Biochemist: The target is the bacterial UPF0235 protein COB72_03540: MASNPQEPILIRIKAVPGASRDAIAGLLGDRLKIRISAAPEDGKANKAICKLLAKALDIKPAQIEIYKGHTNPEKTVKLVGCSLEHISRALDIDAAVIQLEPN

The starting nanobody, numbered sequentially along its chain, is: QVQLVESGGGVVQPGRSLRLSCAASGFTDSIQAMGWYRQAPGKQRELVARIRPYVESTNYADSVKGRFTISRDNSKNTMYLQMNSLKPEDTAVYYCAASESSWYDSPGDYWGQGTQVTVSS

Predicted starting complex, target first:
């Protein structure tokens, strides 16, 4: 195990609105494609994204927040207490592809 | 309580197809994975196919890749296993399973009673 699960991890996502059911939909380039039915206004989509990620990663909502792109479909999500290996296995992807280096 | 009921098993000739269904009730948001396992006489139970409600990804045992397809109908809380090009070695009791863990190697937390699939001429 090369990564420390206590270090924050930043990942790039792309929200795709209008889905009938929220789901993690694999990779879209260097972003995690996320289908979200909630409207983007008033933070509804952002709440849904974090809830979905918590369920998909089997982690607590407090471990997840929108880091950048609050009003943009292309967003950065911050994860704490979660290793890159865990993310890769839980989401069935190479999480290094979507990881954003800090700074 | 989560309850799983399998159907669609039977006796078929080699090369034919069957579609198994797994009806789920009592499902909660805590279910992270669902799948099909099988157990042939004298063998250990093995994962056949796995699907997840929150991640669009499927996994198959190597022995069934290209022949079996797992799918879900979210509106009916039903999971399916389409089994094409069946072989005698596919003969087994097939179990529907659900798990509160998203890890690939976690055993199922909830199990159906099983449905027999027999492939013989």
């Amino acid at each position: 195990m090369a990564s420390n699960p206590q270090e924050p991890i930043l990942i790039r996502i792309k929200a795709v609105p209008g889905a009938s059911r929220d789901a993690i939909a694999g990779l879209l380039g260097d972003r995690l494609k996320i289908r979200i039915s909630a409207a983007p206004e008033d933070g509804k989509a952002n709440k849904a994204i974090c809830k979905l990620l918590a369920k998909a990663l089997d982690i607590k909502p407090a471990q997840i927040e929108i880091y950048k792109g609050h009003t943009n479909p292309e967003k950065t999500v911050k994860l704490v207490g979660c290793s890159l290996e865990h993310i890769s296995r839980a989401l069935d992807i190479d999480a290094a592809v979507i990881q954003l280096e800090p700074n | 309580q989560v309850q799983l009921v399998e159907s669609g098993g039977g006796v078929v000739q080699p090369g034919r197809s069957l579609r198994l269904s797994c009806a789920a009730s009592g499902f909660t948001d805590s279910i992270q994975a669902m799948g099909w396992y099988r157990q042939a006489p004298g063998k250990q139970r093995e994962l056949v196919a796995r699907i997840r409600p929150y991640v669009e990804s499927t996994n198959y045992a190597d022995s069934v890749k290209g022949r079996f397809t797992i799918s879900r109908d979210n509106s009916k809380n039903t999971m399916y296993l389409q089994m094409n090009s069946l072989k005698p070695e596919d003969t087994a009791v097939y179990y529907c399973a659900a798990s509160e863990s998203s890890w690939y190697d976690s055993p199922g937390d909830y199990w159906g009673q099983g449905t027999q699939v027999t492939v013989s001429s």

Structural biologist: Every structure and binding outcome here is a computed prediction, not a measurement.

Biochemist: True or false: the nanobody mutant R52->K/Y54->G outperforms the starting design.

Structural biologist: False, it is predicted to bind far worse. In the parent, R52 hydrogen-bonds to the backbone of target A90, while Y54 pairs backbones with target I24 and rests against the helix residues L52, K55 and A56. The mutant has no reliable pose. Glycine removes the ring and lysine shortens the reach, so either could be responsible.

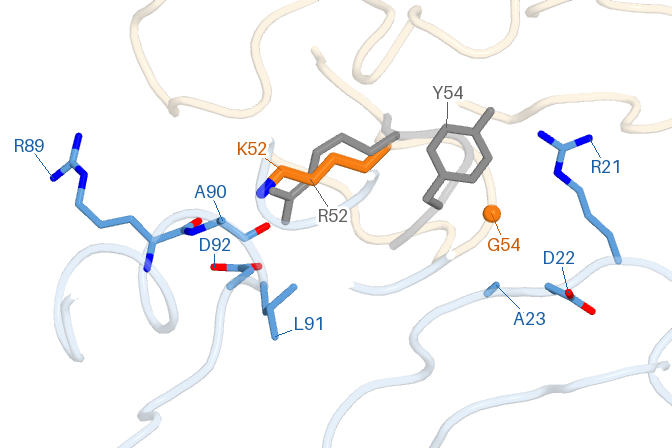
R52->K/Y54->G overlaid on the parent's pose near target R21 and A90, with old side chains gray, new ones orange and target residues blue. Dashes in these pictures mark polar contacts in a single prediction; a bond that most other predictions lack is treated as absent in the text.

Biochemist: Could D29->N/N59->W cost the binder some grip?

Structural biologist: No, the predicted grip stays about the same, so the parent stands. In CDR1, neutral asparagine gives up D29's salt bridge and only grazes target K55. In CDR2, N59 brushes target D92, and tryptophan finds no lasting contact. Neither original contact seems essential.

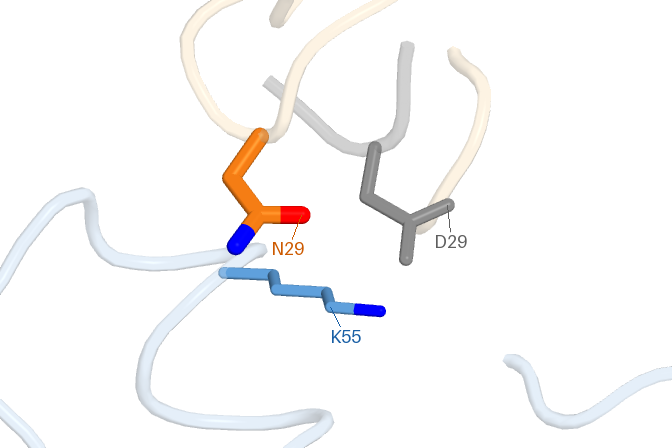
D29->N beside target K55.

Biochemist: Is R52->I/Y54->Q a weaker or stronger partner?

Structural biologist: Much weaker, by prediction, and it cannot be placed with confidence. Isoleucine's side chain cannot hydrogen-bond to target A90, and glutamine probably covers the target helix less well than a flat aromatic ring.

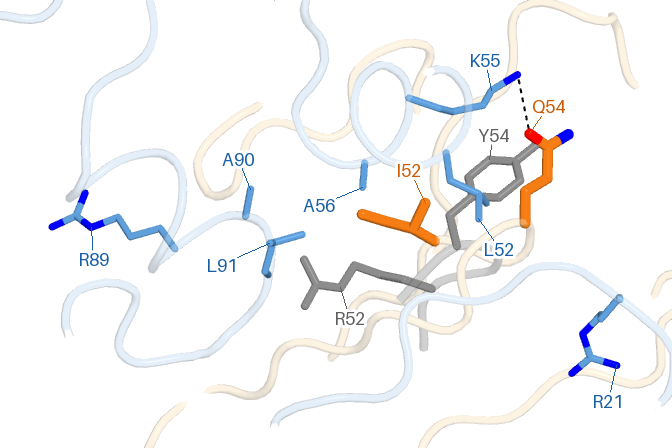
R52->I/Y54->Q with target L52, K55, A56 and A90.

Biochemist: With R52->W/Y54->N, would the binder hold on more firmly?

Structural biologist: No, far less firmly in the model, with no settled pose. Tryptophan may be too rigid to reproduce arginine's bond to target A90, and small, polar asparagine offers little to replace tyrosine's packing.

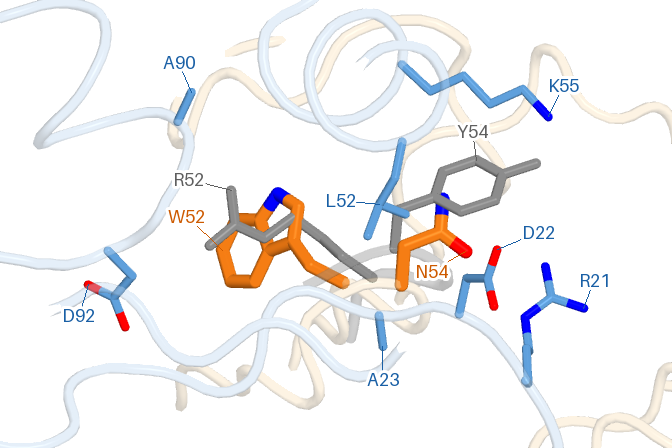
R52->W/Y54->N overlaid on the parent's pose near target L52, K55 and A90.

Biochemist: True or false: V55->F/W103->Y outperforms the parent.

Structural biologist: True, by a large predicted margin, and it becomes the parent. In CDR2, phenylalanine keeps valine's contacts with target I24 and L91, reaches target A56, and adds a backbone hydrogen bond to target R21. In CDR3, tyrosine lies against target H86 and R89 as tryptophan does, but also touches A90 and hydrogen-bonds to H86. These gains apparently outweigh losing binder S57's contacts with target D92 and binder E56's packing against target A23. Either substitution could account for the improvement.

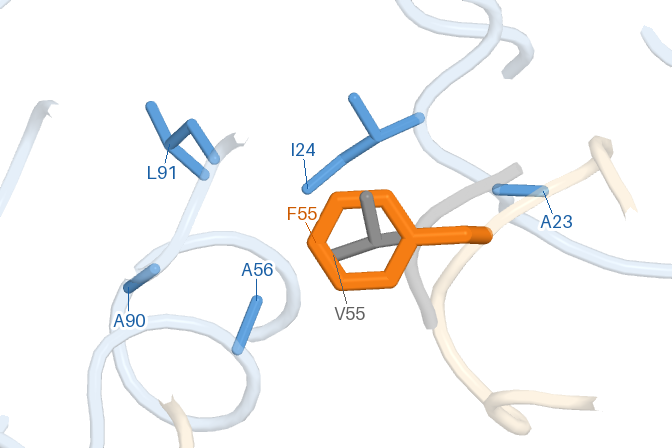
V55->F among target I24, A56 and L91.

Biochemist: Could F55->W/Y103->Q loosen the grip?

Structural biologist: Yes, the predicted grip loosens sharply, and no convincing pose emerges. Tryptophan may overfill the space by target I24 and L91, while glutamine lacks the ring that covers target H86, R89 and A90.

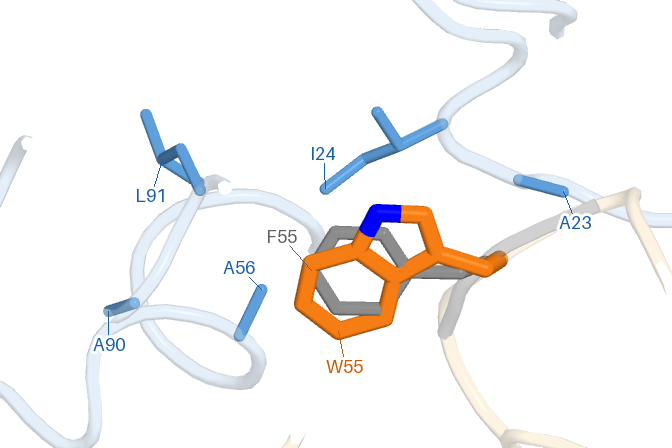
F55->W among target I24, A56 and L91.

Biochemist: Does E56->T/S102->E make a weaker or stronger partner?

Structural biologist: A far weaker one, the model suggests. Threonine cannot keep binder E56's salt bridge to target R35, and glutamate puts a charge where binder S102 meets the nonpolar target L57. Without a trustworthy pose, both explanations are inferences.

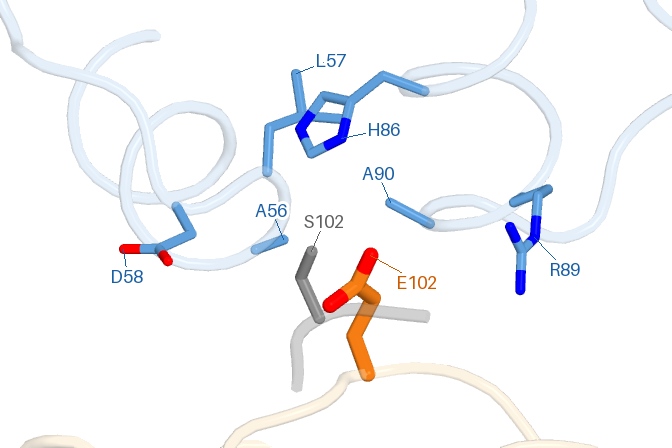
S102->E overlaid on the parent's pose near target L57, D58 and H86.

Biochemist: Would S102->W/Y103->D hold the target more firmly?

Structural biologist: No, the computed hold is much weaker and the placement uncertain. Tryptophan may crowd target L57 where serine fits, and aspartate is probably too short and polar to replace tyrosine along the helix bearing target H86.

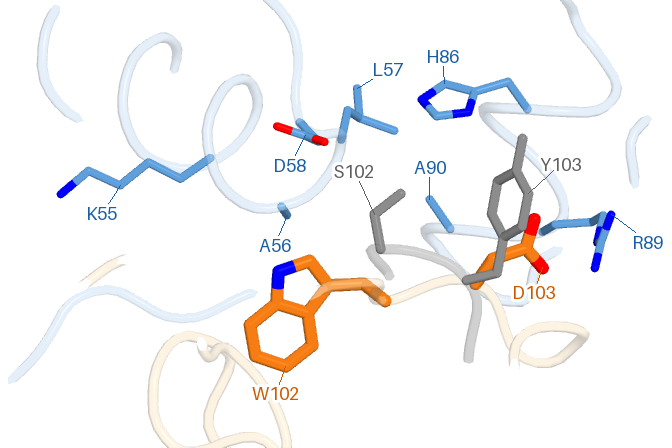
S102->W/Y103->D overlaid on the parent's pose near target L57, H86 and R89.

Biochemist: True or false: F55->Q/E56->F binds better than the parent.

Structural biologist: False, it is expected to fall far short, and its pose is unresolved. Polar glutamine replaces a ring facing the hydrophobic target I24 and L91, while phenylalanine removes the charge paired with target R35. The chemistry looks mismatched at both sites.

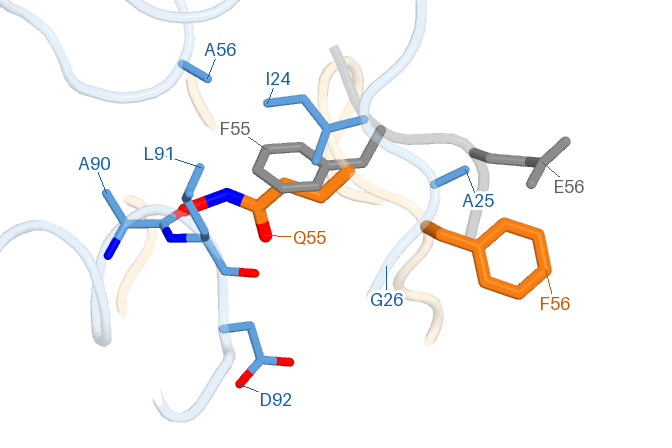
F55->Q/E56->F with target I24, A25 and L91.

Biochemist: Could P53->V/Y104->P cost some grip?

Structural biologist: No, the predicted grip tightens, and this mutant is the new parent. Binder position 53 keeps its backbone hydrogen bond to target R21. Proline at 104 gives up tyrosine's backbone bond to target R89 and its packing against R89 and D92, merely brushing R89 and A90. Those contacts don't explain the gain; a more favorable loop shape is one possibility.

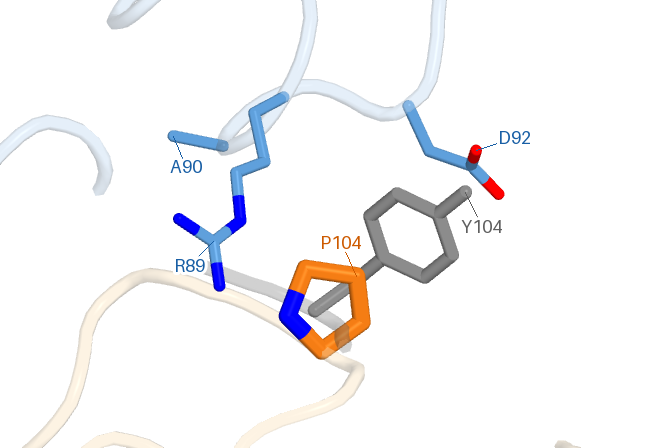
Y104->P beside target R89, A90 and D92.

Biochemist: Is R52->E/Y103->F weaker or stronger?

Structural biologist: Far weaker, by prediction, with no dependable pose. Glutamate reverses the charge and cannot donate arginine's hydrogen bond to the backbone of target A90. Phenylalanine keeps the ring but lacks the hydroxyl for bonding to target H86. Either loss could matter.

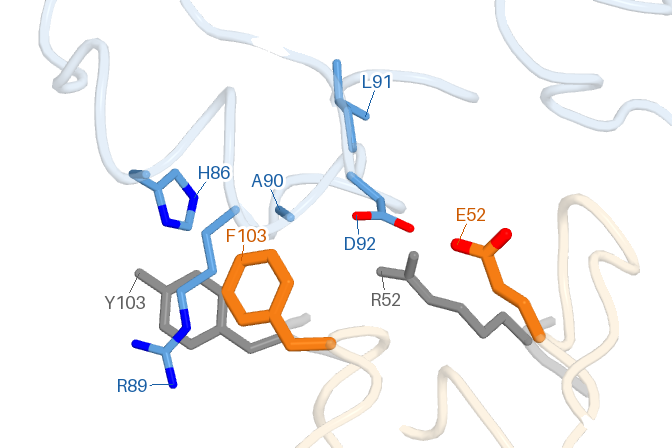
R52->E/Y103->F overlaid on the parent's pose near target H86, A90 and D92.

Biochemist: Given V53->Y/Y54->E, would the binder hold on more firmly?

Structural biologist: No, far less firmly in the model. Both positions keep their backbone bonds, and glutamate still lies against target L52, K55 and A56, even forming a salt bridge with K55. Binder Q32 trades its hydrogen bond to that lysine's backbone for packing. The contacts hardly explain so large a drop, though partly burying a charge in place of a ring may be costly.

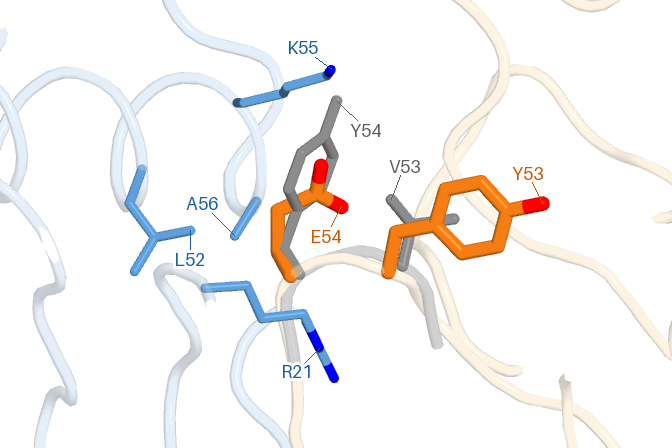
V53->Y/Y54->E with target R21, L52, K55 and A56.

Biochemist: True or false: Q32->S/F55->Y outperforms the parent.

Structural biologist: False, predicted binding is much poorer, without a clear pose. Serine may be too short to reach the backbone of target K55 as glutamine does, and tyrosine brings a hydroxyl toward the nonpolar target I24, A56 and L91.

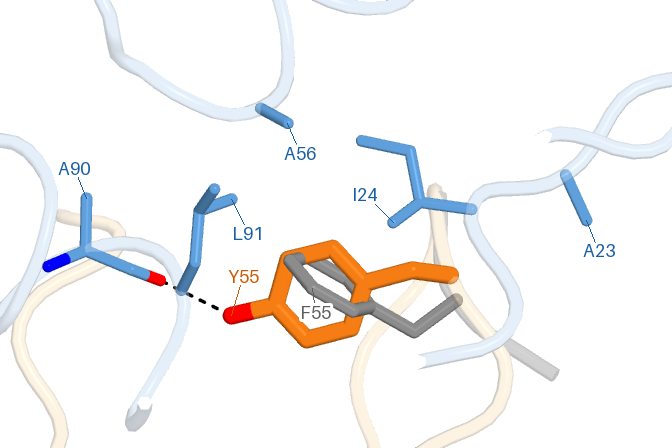
F55->Y among target I24, A56 and L91.

Biochemist: Could F55->W/Y103->D weaken the grip?

Structural biologist: Yes, the modelled grip weakens greatly, and the pose is again uncertain. Crowding near target I24 and lost packing against target H86 are plausible, but neither substitution appears alone to settle the cause.

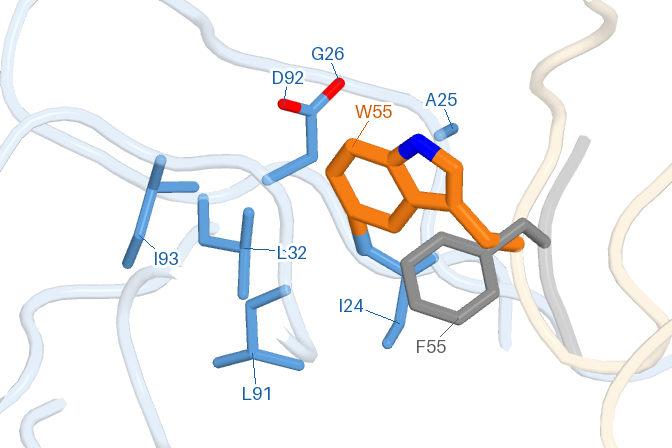
F55->W near target I24, L32 and L91.

Biochemist: Is F55->V/Y103->W/S106->E a weaker or stronger partner?

Structural biologist: Much weaker, the prediction says. Valine keeps target I24 and L91 but loses A56 and the bond to R21. Tryptophan keeps target R89 and A90 but loses H86. Binder S106 grazes target R89, whereas glutamate makes no stable contact. Elsewhere, binder D105 loses its salt bridge to target R89, although binder S57 regains its bond to target D92.

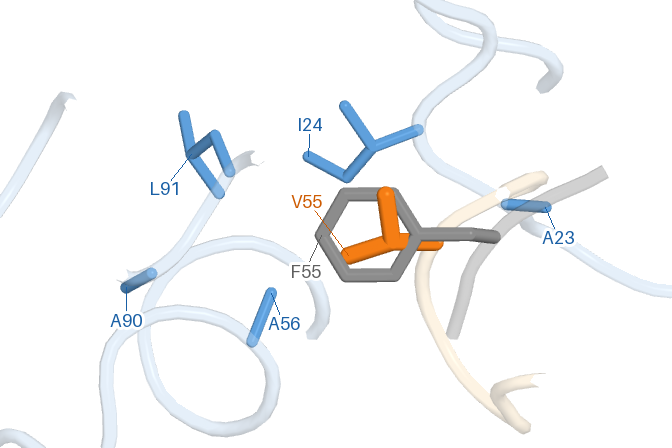
F55->V among target I24, A56 and L91.

Biochemist: Would F55->V/E100->L/S102->P hold on more firmly?

Structural biologist: Yes, more firmly by prediction, so it becomes the parent. Proline settles against target D58, where serine only skims the surface. Of phenylalanine's contacts, valine keeps just target I24, and neither residue at binder position 100 steadily touches the target. Binder E56 and framework N74 gain packing against target A23 and R21, respectively. Proline may stiffen CDR3 usefully, but its contribution is not isolated.

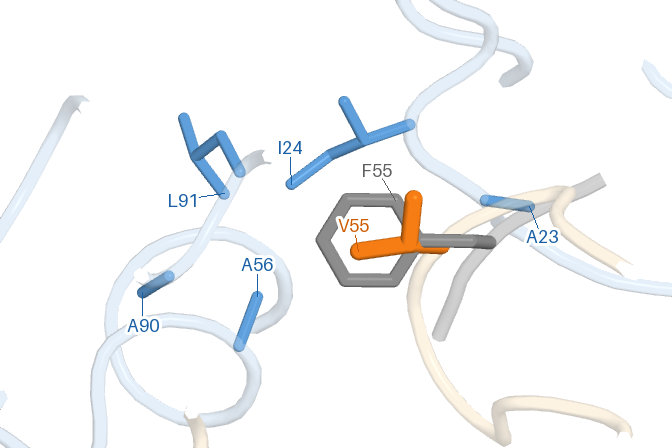
F55->V with target A23, I24 and L91.

Biochemist: Which design is best overall?

Structural biologist: That mutant, carrying P53->V/E100->L/S102->P/W103->Y/Y104->P and predicted to bind far better than the start: QVQLVESGGGVVQPGRSLRLSCAASGFTDSIQAMGWYRQAPGKQRELVARIRVYVESTNYADSVKGRFTISRDNSKNTMYLQMNSLKPEDTAVYYCAASLSPYPDSPGDYWGQGTQVTVSS

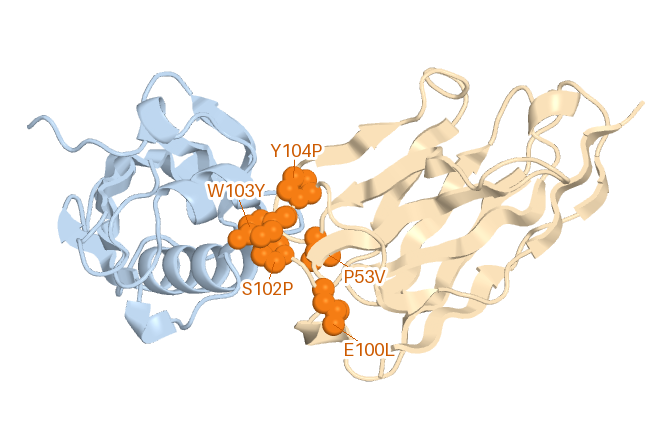
The final complex, with the target pale blue, the binder pale orange and side chains differing from the start as orange spheres.

Biochemist: What does this target want from a binder?

Structural biologist: The predictions favor a CDR2 that pairs backbones with target I24. It offers R52 to the backbone of target A90, aromatic Y54 to the helix around target K55, and acidic E56 to target R35. Binder position 55 suits a hydrophobic valine or phenylalanine, depending on the rest of the sequence. In CDR3, they favor Y103, with its ring and hydroxyl at target H86, flanked by prolines, and D105 paired with target R89. Binder Q32 adds a bond to the backbone of target K55, while a salt bridge to that lysine seems dispensable.

They disfavor mutants that replace binder R52, Y54, E56 or Y103, put tryptophan or a polar group at 55, or put tryptophan or glutamate at 102. Because the substitutions always come in groups, each of these preferences remains an inference.